# Side-chain replacements in a nanobody against a DUF488 family protein

A methionine set between two prolines marks one loop of the target, a DUF488 family protein from Glutamicibacter. The binder is a nanobody with three variable loops, CDR1 to CDR3. All structures, and all judgments of whether binding rises, falls or holds, are computed rather than measured.

Target sequence: MTEILIKRAYTEPSDHDGYRILVDRLWPRGLTKAALGLDQWAKSLAPSSELRKAWNHDTDQFEQFAAQYKDELNQNAAVDEFLELVDPMPTITLVYAARNEQANHAMVLREYLLEQLKLR

Starting nanobody: EVQLVESGGGLVQAGGSLRLSCAASGRTFSINAMGWFRQAPGKERTFVARIFWKNDTTYYADSVKGRFTISRDNAKNTVYLQMNSLKPEDTAIYYCAATVQNEDLRVTTYWGQGTQVTVSS

Numbering runs sequentially along each chain and follows no antibody scheme. Each mutant is made from and compared with the baseline, the best design up to that point.

## Side chains across the three binder loops

With L105I and V107F together in CDR3, the nanobody is predicted to bind more loosely. Both positions stay hydrophobic, but one branches closer to the backbone and the other gains a ring. Neither the starting design nor the mutant can be placed reliably on the target, so contacts cannot explain the loss. Both replacements are dropped.

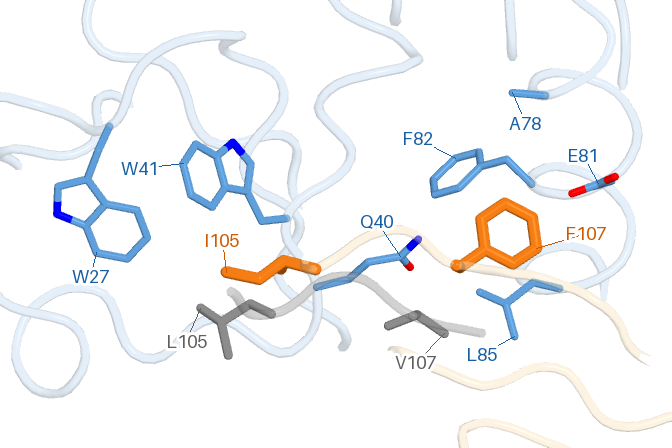
L105I and V107F are shown with old side chains in gray, new ones in orange and target residues, including Trp27, Gln40, Trp41 and Leu85, in blue. Only one of the repeated predictions is pictured each time, with dashes for its possible hydrogen bonds; the text goes by what most predictions agree on, which may be fewer bonds.

Y59D in CDR2 is predicted to reduce affinity. A broad aromatic ring gives way to a short carboxylate, which may be costly to bury, although the binding geometry is uncertain before and after. Tyr59 stays.

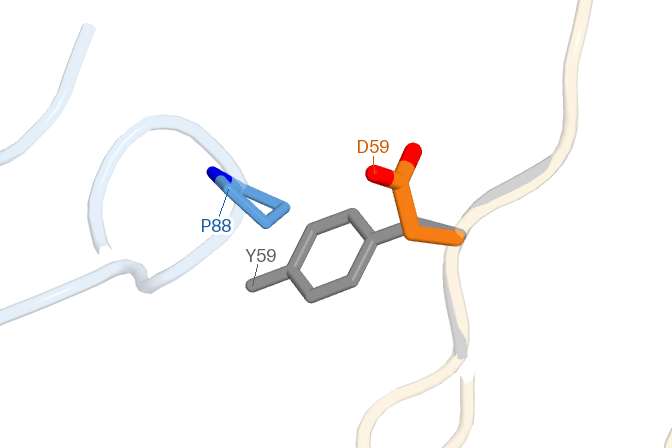
Y59D is shown with target Pro88, the old binder superimposed on the new pose.

Pairing N32D in CDR1 with K54R in CDR2 seems to hurt modelled binding. The first adds a negative charge and the second enlarges a positive group. With no dependable complex to inspect, the cause remains open, and the pair is discarded.

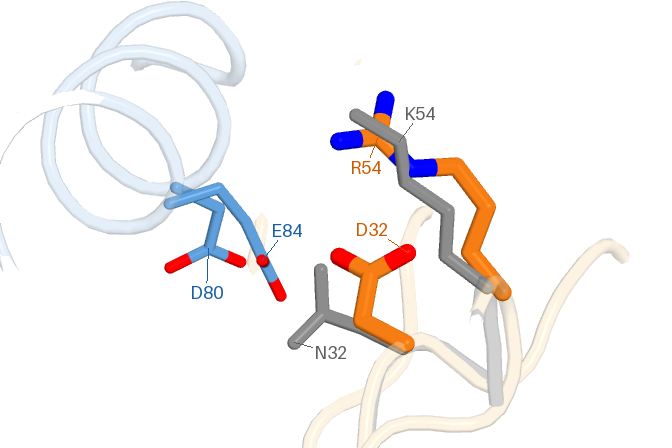
N32D and K54R are shown with target Asp80 and Glu84, the old binder superimposed on the new pose.

The CDR3 mutant T99S is expected to bind much like the baseline. Serine keeps the hydroxyl, lacks the methyl group and just grazes target Leu85. The baseline offers no trustworthy contacts for comparison, and Thr99 is retained.

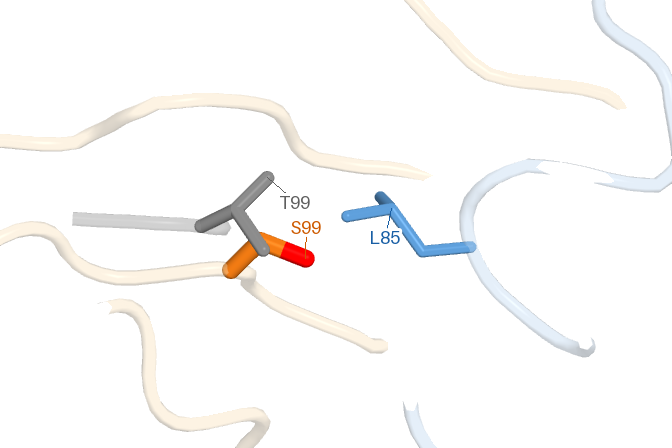
T99S is shown beside target Leu85.

L105F is predicted to preserve affinity. This suggests that the CDR3 position tolerates a larger hydrophobic group, though neither design settles into a clear orientation. The binder keeps Leu105.

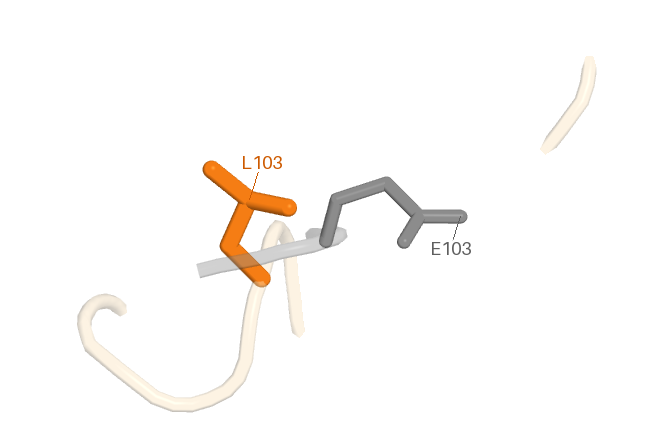
L105F is shown with target Trp27, Lys33, Leu38, Gln40 and Trp41.

The E103L change in CDR3 appears to weaken computed binding and is rejected. Leucine could leave a greasy surface exposed where glutamate is well hydrated, but both complexes are too uncertain to confirm this.

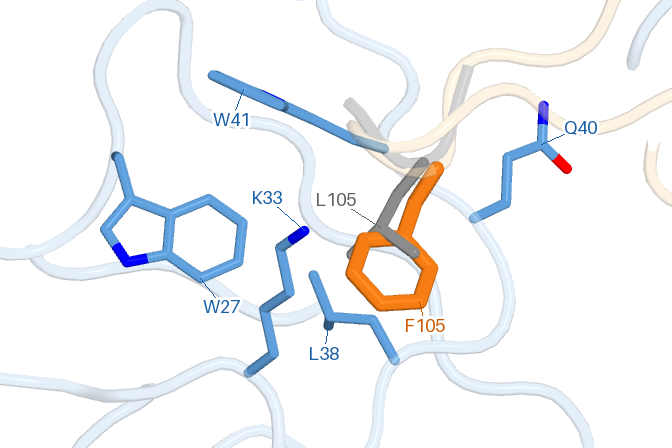
E103L is shown with the old binder superimposed on the new pose and no target residue near enough to draw.

With N32R in CDR1, the nanobody is modelled as a looser binder. A compact neutral amide becomes a long cation, and without a settled placement the effects of size and charge cannot be separated. Asn32 stays.

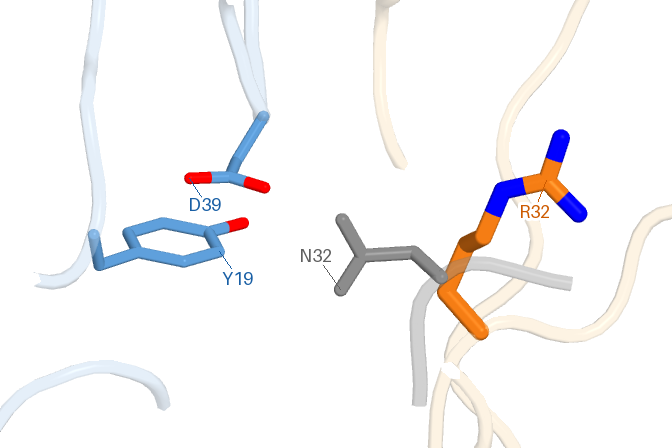
N32R is shown with target Tyr19 and Asp39.

## The base of CDR2 and the middle of CDR3

R50G is predicted to enhance affinity greatly, and this mutant becomes the baseline. The nanobody now has a well-defined position on the target, yet its Gly50, at the base of CDR2, makes no lasting contact. The gain therefore probably comes from removing an obstacle: a long, charged arginine may keep the surrounding binder surface from seating.

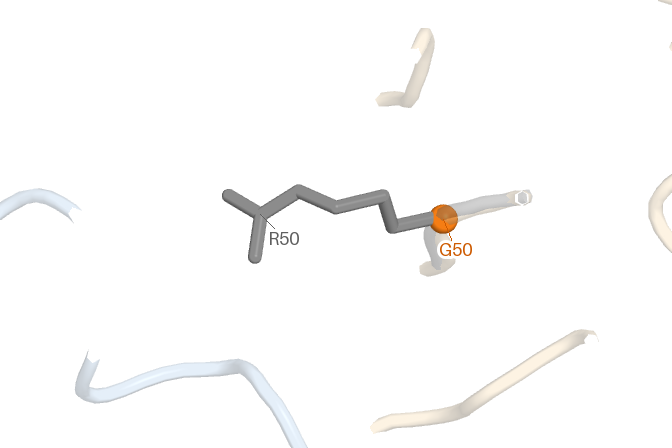
R50G is shown with the old binder superimposed on the new pose and no target residue within drawing range.

The CDR3 mutant carrying Q101W and L105E is expected to bind far more loosely. In the baseline, Gln101 hydrogen-bonds to the backbone of target Leu38 and Asp39. Binder Leu105 nestles among target Trp27, Lys33, Leu38, Gln40 and Trp41, and forms a backbone-to-backbone hydrogen bond with Trp41.

The mutant loses its defined placement and is discarded. Tryptophan is unlikely to reproduce the amide's bonding, and glutamate puts a charge into a largely nonpolar site. Either replacement could account for the loss.

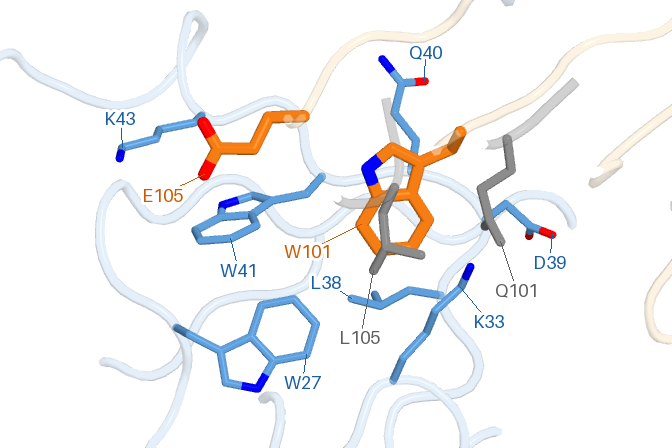
Q101W and L105E are shown with target residues including Trp27, Leu38, Asp39 and Trp41.

## CDR2 at the proline–methionine loop

Y59W is predicted to leave affinity about the same. Binder Tyr59 lies against target Pro88, Met89 and Pro90. Tryptophan keeps these contacts and adds a hydrogen bond to the Pro88 backbone, while binder Phe52 gains contact with target Gly18. The additions bring no clear benefit, perhaps because the larger ring is harder to accommodate, so the replacement is not adopted.

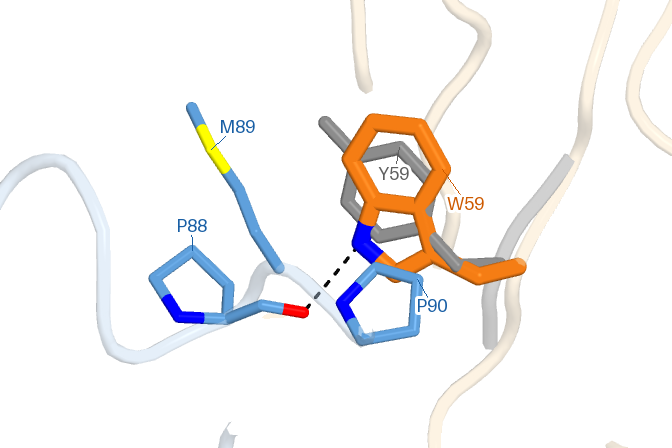
Y59W is shown with target Pro88, Met89 and Pro90.

The Y59N change seems to help modelled binding and is carried forward. Asparagine still rests against target Pro88, Met89 and Pro90, and adds hydrogen bonds to target Thr2 and the Asp87 backbone. Elsewhere, binder Ala33 meets target Met89, and framework Phe37 of the binder meets target Glu84 and Asp87. In exchange, binder Asn32 and Gln101 lose their bonds to the target backbone at Asp39 and Leu38, respectively.

A small amide may let the binder sit closer to this loop. Aspartate, tried on the starting design, has a similar size but carries a charge and lacks the amide's hydrogen-bond donor.

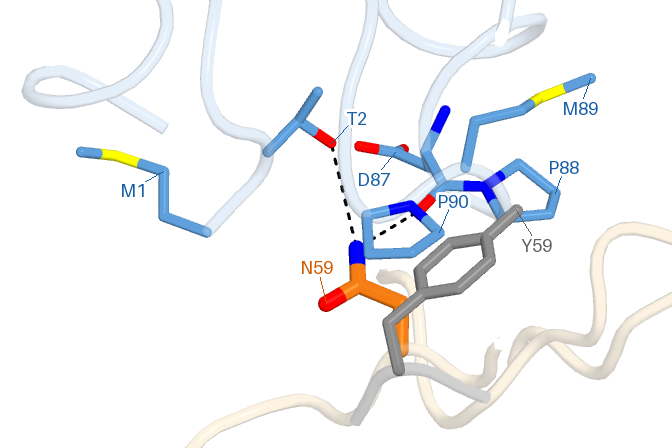
Y59N is shown with target Met1, Thr2 and Asp87 to Pro90, the old binder superimposed on the new pose.

## The margins of the interface

With N32Q, the nanobody is predicted to bind much more loosely, and the replacement is dropped. Asn32 in CDR1 only brushes target Tyr19 and Asp39, yet an extra methylene leaves the complex poorly defined. Such light contacts do not explain so large a loss. Since arginine also fares worse here, asparagine may suit the loop's shape or a confined space.

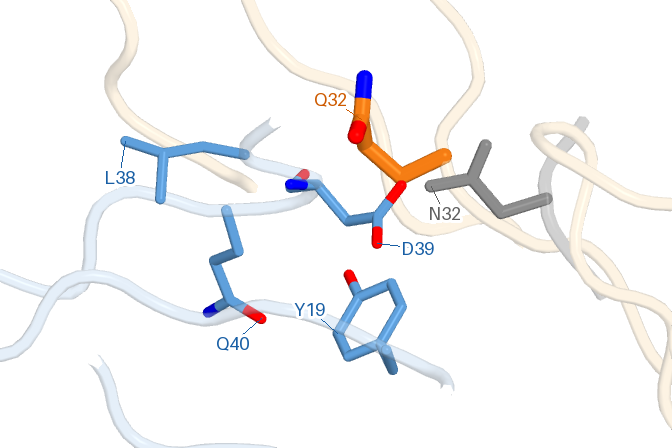
N32Q is shown with target Tyr19, Leu38, Asp39 and Gln40.

T109S, late in CDR3, is predicted to preserve affinity. Both threonine and serine make only glancing contact with target Leu85, so the methyl group appears to matter little. The baseline is unchanged.

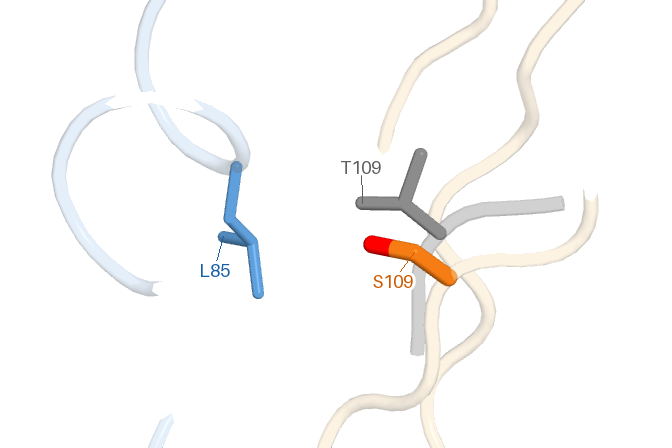
T109S is shown beside target Leu85.

Combining W53F in CDR2 with E103T in CDR3 appears to improve computed binding, and both enter the baseline. Neither position holds a persistent target contact before or after, but binder Asn32 now sits more firmly against target Tyr19. A smaller ring or the loss of a negative charge may adjust the loops indirectly, and the contribution of each is unresolved.

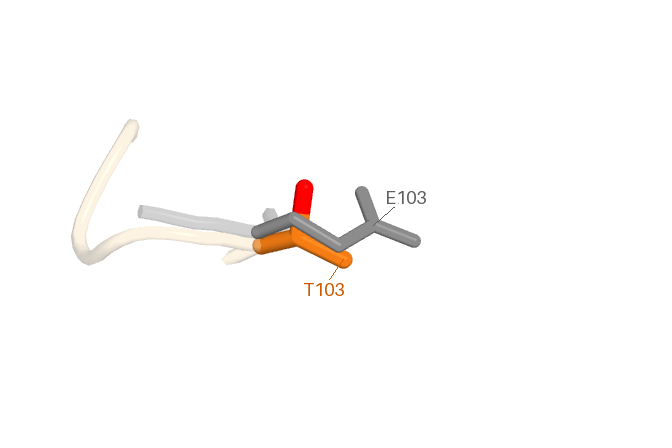
E103T is shown with no target residue close enough to draw.

## CDR1 and its neighbouring loops

The CDR1 mutant with S30G and N32Q is expected to bind far more weakly and is rejected. In the baseline, Ser30 has no stable target partner, while Asn32 leans on target Tyr19. The mutant has no reliable placement. This agrees with the earlier N32Q result, but the pair does not reveal what glycine contributes.

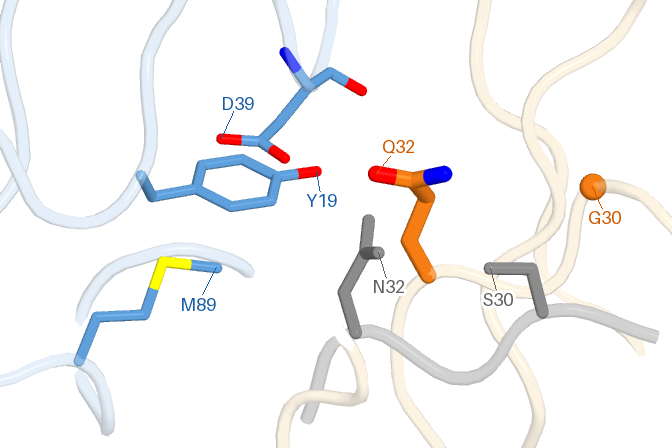
S30G and N32Q are shown with target Tyr19, Asp39 and Met89.

S30G alone is predicted to reduce affinity sharply, so Ser30 stays. The complex again becomes uncertain, although there is no regular contact at this position to lose. Glycine allows more backbone motion and removes a hydroxyl, which suggests that serine helps hold CDR1 in shape.

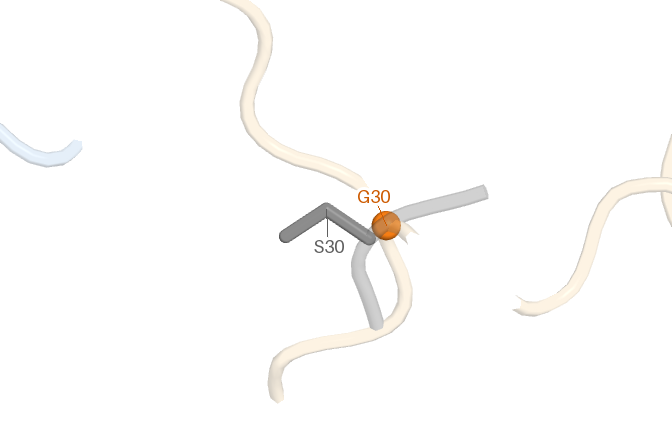
S30G is shown with the mutant superimposed on the earlier pose and no target residue near enough to draw.

The T109S change, repeated on the current baseline, seems to do nothing to predicted binding. Either side chain again only skims target Leu85, and the binder keeps Thr109.

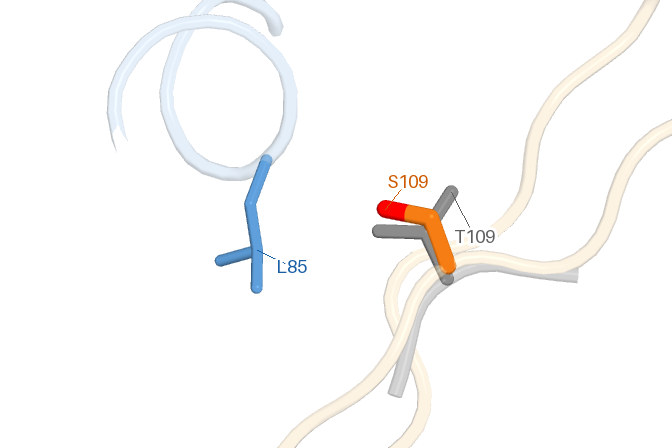
T109S is shown with target Leu85.

With A33V in CDR1 and G50R in CDR2, the nanobody is modelled as binding far more loosely. Baseline Ala33 fits against target Pro88 and Met89, and Gly50 lies just within reach of Pro88. Enlarging both leaves no dependable complex, plausibly because they crowd this loop. The earlier R50G result casts suspicion on arginine, while valine is not tested alone. Neither is kept.

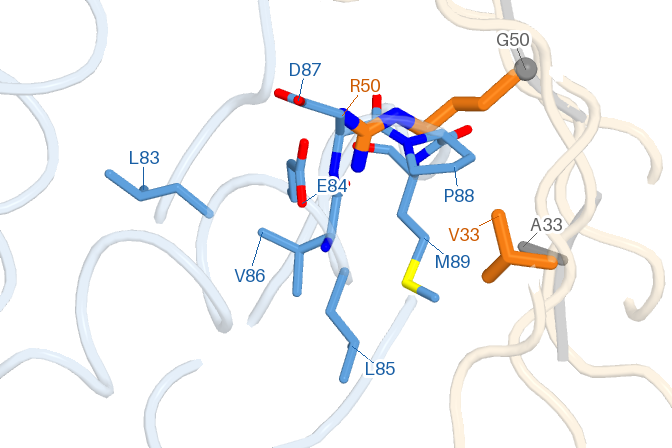
A33V and G50R are shown with target Leu83 to Met89, the mutant superimposed on the earlier pose.

## The complete interface

The best design overall carries R50G, W53F, Y59N and E103T. It is predicted to bind far better than the starting nanobody, with a confidently modelled interface.

Final nanobody: EVQLVESGGGLVQAGGSLRLSCAASGRTFSINAMGWFRQAPGKERTFVAGIFFKNDTTNYADSVKGRFTISRDNAKNTVYLQMNSLKPEDTAIYYCAATVQNTDLRVTTYWGQGTQVTVSS

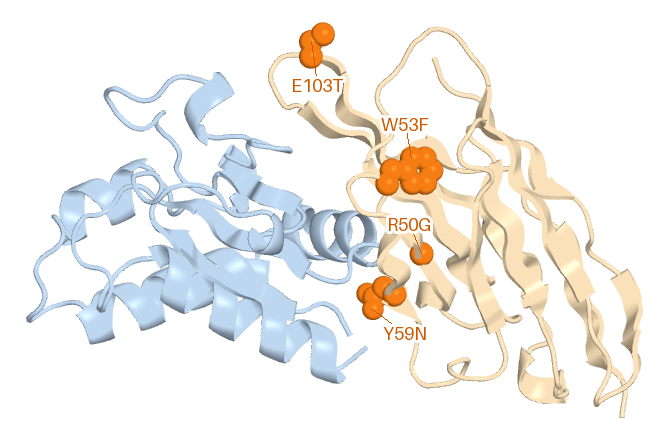
The final complex is shown with the target in pale blue, the binder in pale orange and side chains that differ from the start as orange spheres.

At the target's Pro88–Met89–Pro90 loop, the predictions favor small binder residues: Gly50 to leave room, Ala33 for close nonpolar contact, and Asn59 to hydrogen-bond with target Thr2 and the Asp87 backbone. Binder Phe47, Phe52 and Thr57 also line this loop.

Around target Trp27 and Trp41, they favor a hydrophobic residue such as Leu105 in CDR3. Nearby, target Asp39 offers its backbone to the amide of binder Gln101 and forms a salt bridge with binder Lys54. On the target helix, Leu85 meets binder Thr99 and Val107, while Glu84 touches binder Phe37 and Trp111 and pairs with the positive charge of Arg45. These framework roles rest on the modelled structure alone.

In CDR1, the predictions favor keeping Ser30 and Asn32 despite their limited contact with the target. The replacements to avoid are glycine at binder position 30, longer side chains at 32 and arginine at 50. On less certain structural evidence, the same goes for aspartate at 59 and leucine at 103, and Q101W with L105E is strongly disfavored as a pair.